# Antibody mutations against an NlpC/P60 domain

The target is a bacterial NlpC/P60 domain-containing protein: MKIKLDDLIGLPFIDGGRDPAVGFDCWGLSSEVFRRYGIELPDYKISCEDASRISNQIDAQKPYWQKCEGEIPVPALVVIRFAVYCDHTGVYIGQGRFIHTRKEVGVNIDRMDHPAWAKRIEGFYVPGVTRQ

The starting antibody Fv, with heavy and light chains each numbered sequentially: VH: QVQLVQSGAEVKKPGASVKVSCKASGYTFTRYLINWMRQAPGQGLEWMGWINVSTRMLKYADKFQGRVTFTLDTSISTAYMELSRLRSDDTAVYYCARETKETLSLDYWGQGTLVTVSS VL: DVVMTQSPLSLPVTLGQPASISCRSSQSLFHPIFGTLLHWYLQKPGQSPQLLIYKVSNRFSGVPDRFSGSGSGTDFTLKISRVEAEDVGVYYCMQNYSTQDTFGQGTKLEIK

Modelled complex:
Amino acid sequence: MKIKLDDLIGLPFIDGGRDPAVGFDCWGLSSEVFRRYGIELPDYKISCEDASRISNQIDAQKPYWQKCEGEIPVPALVVIRFAVYCDHTGVYIGQGRFIHTRKEVGVNIDRMDHPAWAKRIEGFYVPGVTRQ
Amino acid sequence: QVQLVQSGAEVKKPGASVKVSCKASGYTFTRYLINWMRQAPGQGLEWMGWINVSTRMLKYADKFQGRVTFTLDTSISTAYMELSRLRSDDTAVYYCARETKETLSLDYWGQGTLVTVSS
Amino acid sequence: DVVMTQSPLSLPVTLGQPASISCRSSQSLFHPIFGTLLHWYLQKPGQSPQLLIYKVSNRFSGVPDRFSGSGSGTDFTLKISRVEAEDVGVYYCMQNYSTQDTFGQGTKLEIK
Repeated sequence: MKIKLDDLIGLPFIDGGRDPAVGFDCWGLSSEVFRRYGIELPDYKISCEDASRISNQIDAQKPYWQKCEGEIPVPALVVIRFAVYCDHTGVYIGQGRFIHTRKEVGVNIDRMDHPAWAKRIEGFYVPGVTRQ
Repeated sequence: QVQLVQSGAEVKKPGASVKVSCKASGYTFTRYLINWMRQAPGQGLEWMGWINVSTRMLKYADKFQGRVTFTLDTSISTAYMELSRLRSDDTAVYYCARETKETLSLDYWGQGTLVTVSS
Repeated sequence: DVVMTQSPLSLPVTLGQPASISCRSSQSLFHPIFGTLLHWYLQKPGQSPQLLIYKVSNRFSGVPDRFSGSGSGTDFTLKISRVEAEDVGVYYCMQNYSTQDTFGQGTKLEIK
């Protein structure tokens, strides 16, 4: 609510995109949203077109990524299985909404309780306690 | 090999409840959904709902809302469907089926469980 | 609810002849991201249903190529190019586009 995301809506999908002035891919958008909430995520250099890597990175970075059970905090990473080899990410932003970007659509907000999205969600994740 | 093995036939009286189990094997249980359907004698298929095994999000068919409950025991790769306040028109074969997240199709089905509600 | 209407409900066919089953939905099943969410199942006598075709036209693994699906929007067709004895059973179309999944009434295919 105190975090502004309005300027992101409608930005184009850019594979490898990390710049709010230009556009994002799914990981780039997720990282930018987390950064606005004060959380720095690793840059995994992941393409949404090679989305099996997203699941691999989440699995490889345990215990850093903690799967949410029950109530979902804000922000939380939303992992979605879009196709056989396509994991997709977005960010839960409260009130049943998540922000994400896809090729041909750009950055938008969808509802997690829509059946097509609800069926494809793999889970919600937050960064664990990061100790230096 | 993907398999869904359901619990055995049951005979119930009106007003009782029934809980049908569906044990999955040959795949990662938490990566799929489980759907429940039923088929009354001589009738077509009727959808009862789905549960997303990884998130436990679910949807019940409106007809069964308030009488049906889906639960999971992921430690034994098993889904359950409980139907309460049984009546004679609940006599049917009950099926579980795996739904893929990629195609949203029901690719593997259990063998069915006959539930008979004697009136 | 989305109503799925199959035609015919009873389909006697001579072995080796083609068969065609119609399925109509009361609304479009097209999702711009997820495609058209219309599927076909076969229930052989005494068996559980089995997946034939998913998302209109995609044959499931192991389904013979004499089975084909087509259609768009609200009108869909399952075709069998040459009916074999093993094709006997009840064919169901099914949509899971809406919040309430629904099956057609079924089409019973029999050999004359």

Every structure and binding outcome here is predicted by computation, not measured.

1. What does reversing a charge with light D101K do? The variant is predicted to bind worse than the start. The aspartate forms a salt bridge with target K119, whereas with lysine the antibody has no reliable placement on the target. Repulsion between two positive side chains is the likely cause, and light D101 stays.

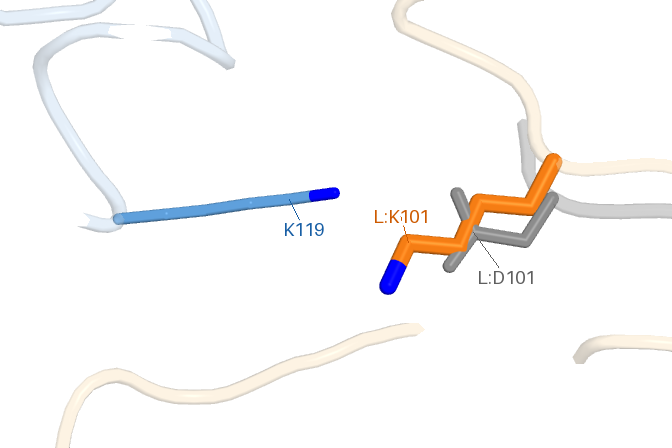
Light D101K beside target K119, with the old side chain in gray, the new one in orange and the target in blue. Only one of the repeated predictions is pictured each time, with dashes for its possible hydrogen bonds; the text follows the consensus of the predictions, so the two can differ.

2. How does heavy N52D, an amide exchanged for an acid, fare? It is predicted to bind worse, so the start is retained. In CDR-H2, the asparagine hydrogen-bonds to the backbone of target A118, K119 and I121, while the variant's position is uncertain. Aspartate has nearly the same shape but cannot donate side-chain hydrogen bonds, which probably matters beside backbone carbonyls.

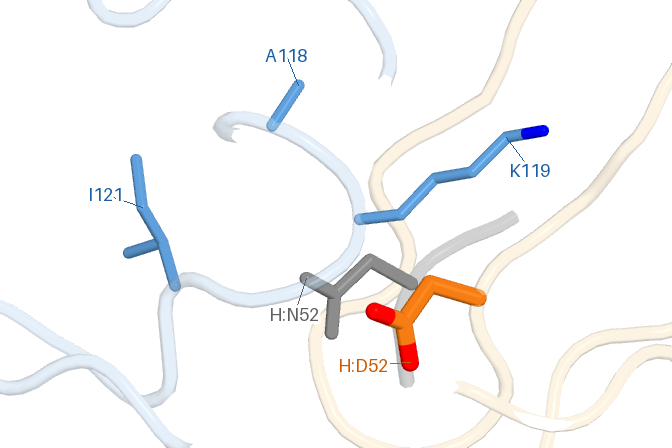
Heavy N52D with target A118, K119 and I121.

3. What about light I33T, in CDR-L1? This design is predicted to bind far better and becomes the best design so far. Both side chains rest against target W117. Elsewhere, heavy E102 gains a hydrogen bond to the backbone of target V84, and heavy L104 loses its packing against target R120. The smaller, more polar threonine may fit more easily, though the contacts do not explain so large a gain.

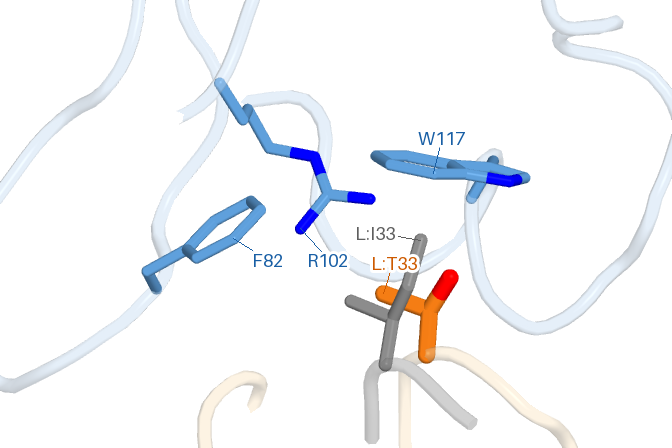
Light I33T among target F82, R102 and W117.

4. What happens when heavy S54D adds a negative charge to CDR-H2? Predicted binding is far worse, and the mutation is dropped. The serine hydrogen-bonds through its own backbone to target K67, bonds to the backbone of target I121 and E122, and lies against that glutamate. The aspartate variant settles into no dependable arrangement. An acid probably suits neither the backbone carbonyls nor the nearby negative charge.

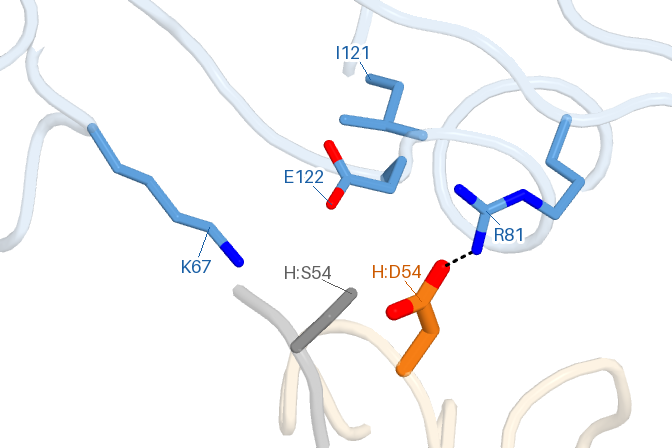
Heavy S54D with target K67, R81, I121 and E122.

5. How do heavy T55V and heavy R56G act together? The pair is predicted to bind about as well as the best design so far and is not kept. Valine preserves threonine's packing against target I121 and also reaches target F124, while heavy position 56 makes no lasting contact either way. Heavy S54 loses its bonds to the target backbone, but heavy R31 gains a salt bridge with target E122 and heavy M57 meets target I121. These changes may cancel out.

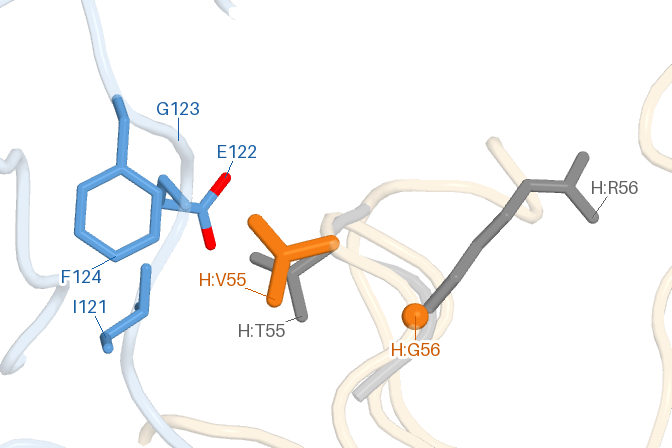
Heavy T55V and heavy R56G alongside target I121 through F124.

6. What comes of pairing light T33V with light N96T? Predicted binding is essentially unchanged, and neither is carried forward. Valine keeps the contact with target W117 and adds target F82 and R102, while light position 96 only grazes target K119 before and after. Heavy L104 regains target R120, but heavy E102 loses its bond to target V84. Valine is close to threonine in size, so compactness may matter more than the hydroxyl, although the second mutation clouds the comparison.

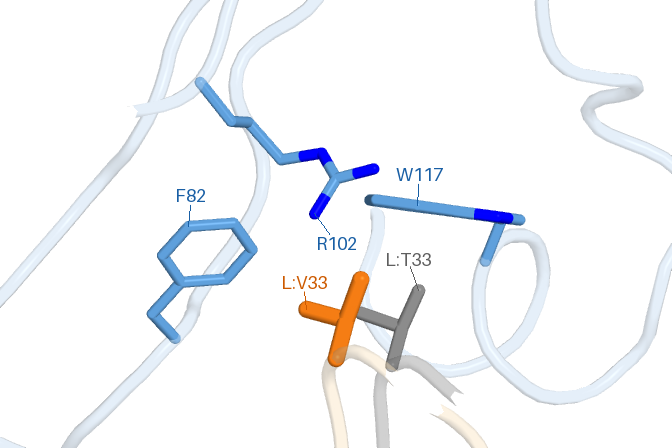
Light T33V with target F82, R102 and W117.

7. What do two longer side chains, heavy S54E and light T33M, bring? The combination is predicted to bind worse and is set aside. Glutamate trades serine's hydrogen bonds for a salt bridge with target R81, while sitting near the negative target E122. Methionine extends beyond target W117 to target H100, R102 and V105. Meanwhile, heavy N52 loses two bonds to the target backbone, and heavy T55 leaves target I121. Disruption of CDR-H2 plausibly outweighs the new contacts, but neither mutation can be blamed alone.

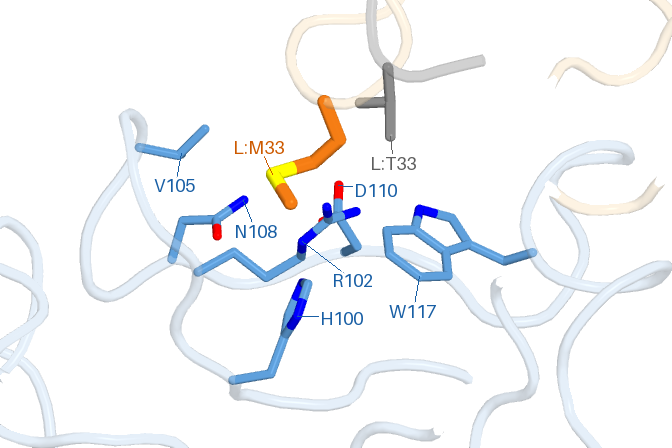
Light T33M near target H100, R102, V105 and W117.

8. How does swapping rings with light H31F turn out? The variant is predicted to bind better, so this mutation joins light I33T in the best design so far. Histidine touches target H114, whereas phenylalanine covers target H114, A116 and W117, taking over the tryptophan contact from light T33. The more hydrophobic ring seems a good match for the nonpolar face of this target helix.

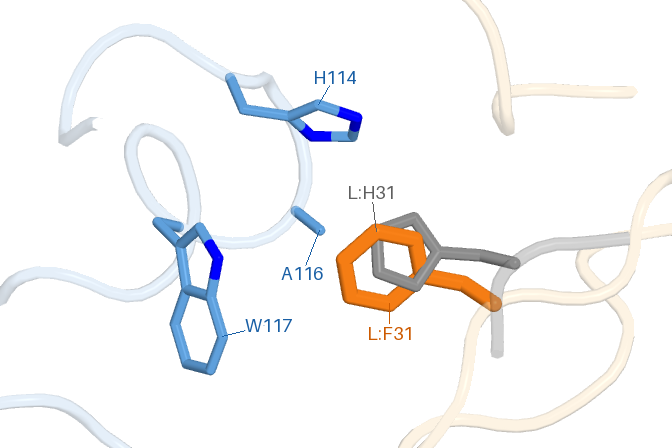
Light H31F beside target H114, A116 and W117.

9. What follows when light F34N replaces a ring with an amide? The design is predicted to bind worse, so phenylalanine stays. The ring lies against target F82, W117 and R120, while asparagine touches target A116 and hydrogen-bonds to target R120. Light F31 also loses target W117. One polar bond apparently cannot replace the aromatic packing.

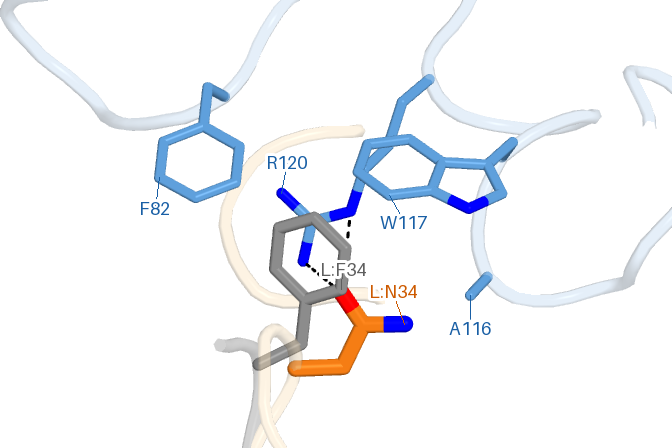
Light F34N with target F82, A116, W117 and R120.

10. What is the effect of removing a CDR-H1 charge with heavy R31M? This variant is predicted to bind far worse and is discarded. The arginine sits close to the equally positive target R81, which methionine hardly reaches. That might look like relief, but heavy K101 and heavy E102 both lose their contacts with target R81, including the glutamate's salt bridge. Heavy R31 may therefore help organize this patch indirectly.

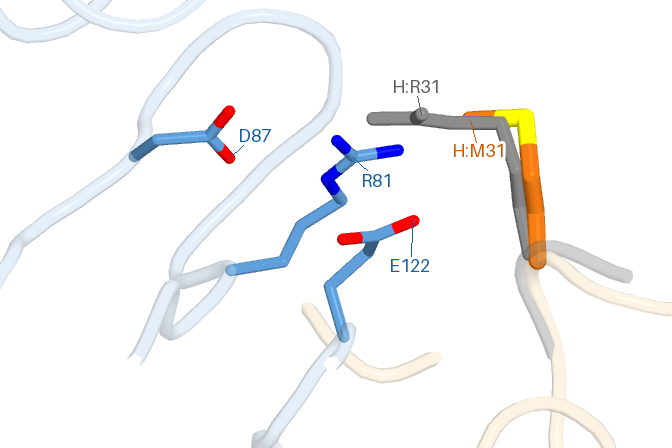
Heavy R31M near target R81, D87 and E122.

11. How does heavy S54D behave now that light F31 is present? Once again it is predicted to bind far worse, and serine remains. Its bonds to target K67, I121 and E122 give way to a complex that cannot be placed with confidence. The mismatch appears to be local to CDR-H2.

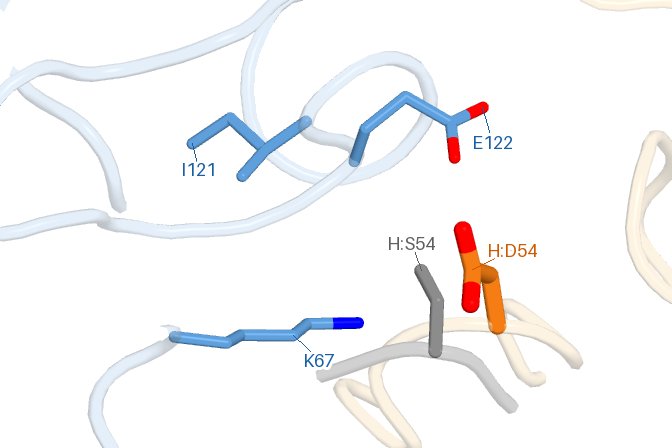
Heavy S54D with target K67, I121 and E122.

12. What difference does one hydroxyl make in light F34Y? Predicted binding becomes far worse, so light F34 is kept. Tyrosine still meets target F82 and R120 but touches target A116 in place of W117. Asparagine here also gave up that tryptophan, suggesting that the site prefers a wholly nonpolar side chain. Still, the contact change is small for such a large drop.

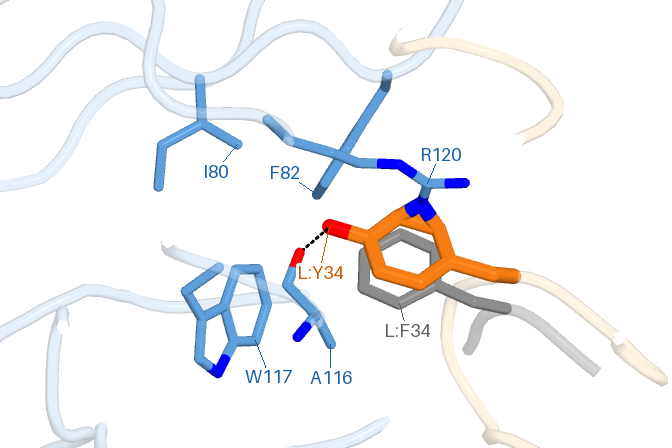
Light F34Y among target F82, A116, W117 and R120.

13. Where does heavy T55N lead? It gives a design predicted to bind far worse, which is not retained. Threonine's packing against target I121 becomes a hydrogen bond to that residue's backbone, and heavy S54 loses its bonds to target I121 and E122. The valine variant in trial 5 lost those same bonds with no net cost, so losing the branched side chain's packing is the likelier explanation.

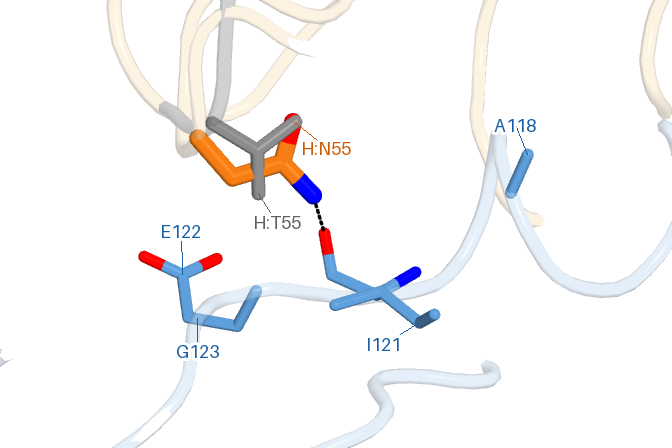
Heavy T55N beside target A118, I121, E122 and G123.

14. What do two amides, heavy L33N and heavy E99Q, do around target K119? Together they are predicted to bind better, and both enter the best design so far. Asparagine replaces leucine's packing with a hydrogen bond to the lysine's backbone. Glutamine gives up glutamate's salt bridge and only brushes the lysine. The backbone of light N96 gains a bond to target K119, while heavy N52 loses one. With light D101 supplying a countercharge, a second acid may be unnecessary, but the credit belongs to the pair.

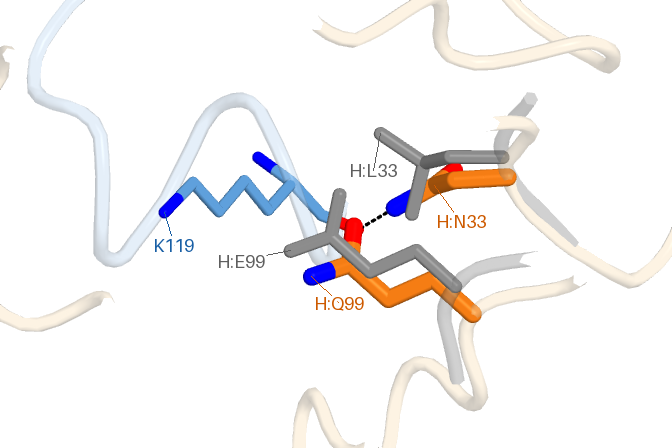
Heavy L33N and heavy E99Q around target K119.

15. What does trimming a side chain with light D101A do? The variant is predicted to bind far worse, so aspartate stays. Alanine cannot form the salt bridge with target K119, and no trustworthy bound arrangement emerges. Taken with trial 1, this suggests that losing the negative charge is costly even without added repulsion.

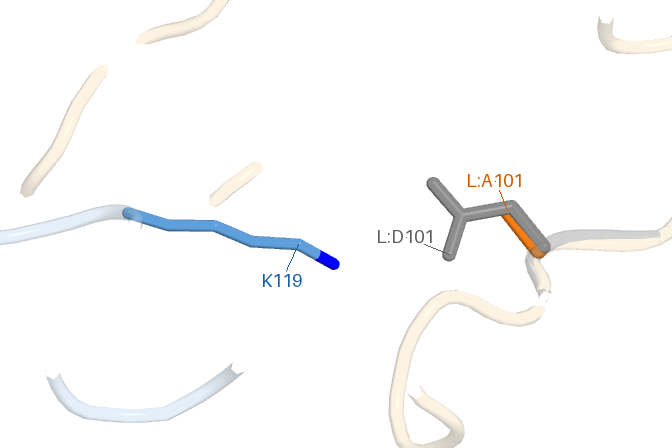
Light D101A, laid onto the earlier design's pose, beside target K119.

The best design overall comes from trial 14 and is predicted to bind far better than the start. It carries heavy L33N, heavy E99Q, light H31F and light I33T.

Its sequence: VH: QVQLVQSGAEVKKPGASVKVSCKASGYTFTRYNINWMRQAPGQGLEWMGWINVSTRMLKYADKFQGRVTFTLDTSISTAYMELSRLRSDDTAVYYCARQTKETLSLDYWGQGTLVTVSS VL: DVVMTQSPLSLPVTLGQPASISCRSSQSLFFPTFGTLLHWYLQKPGQSPQLLIYKVSNRFSGVPDRFSGSGSGTDFTLKISRVEAEDVGVYYCMQNYSTQDTFGQGTKLEIK

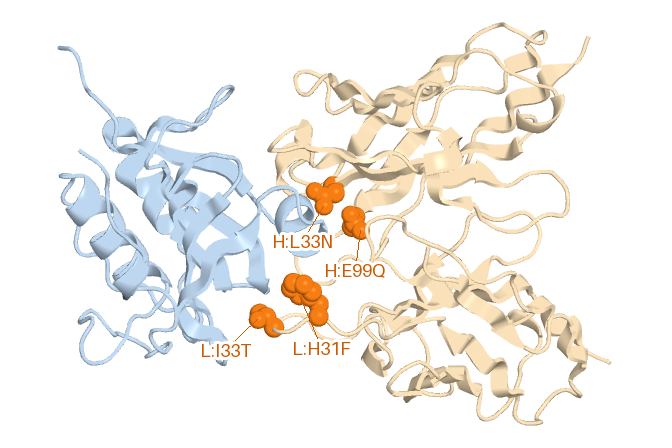
The whole final complex, with the target in pale blue, the antibody in pale orange and side chains that differ from the start as orange spheres.

The predictions favor a binder that surrounds the target's P115 to R120 helix and holds the backbone just beyond it. Target K119 is best served by an acid at light 101, with neutral amides favored as a pair at heavy 33 and 99. Along the backbone, the preference is for asparagine at heavy 52, serine at heavy 54 and a small branched residue at heavy 55. Heavy K101 and heavy E102, never varied here, form salt bridges with target E122 and R81 respectively.

Around target F82 and W117, the predictions favor phenylalanines at light 31 and 34 and a compact residue at light 33, where threonine ends up hydrogen-bonding to target R102. They argue against acids at heavy 52 or 54, asparagine at heavy 55, polar groups at light 34, exchanging heavy R31 for methionine, and removing the negative charge at light 101.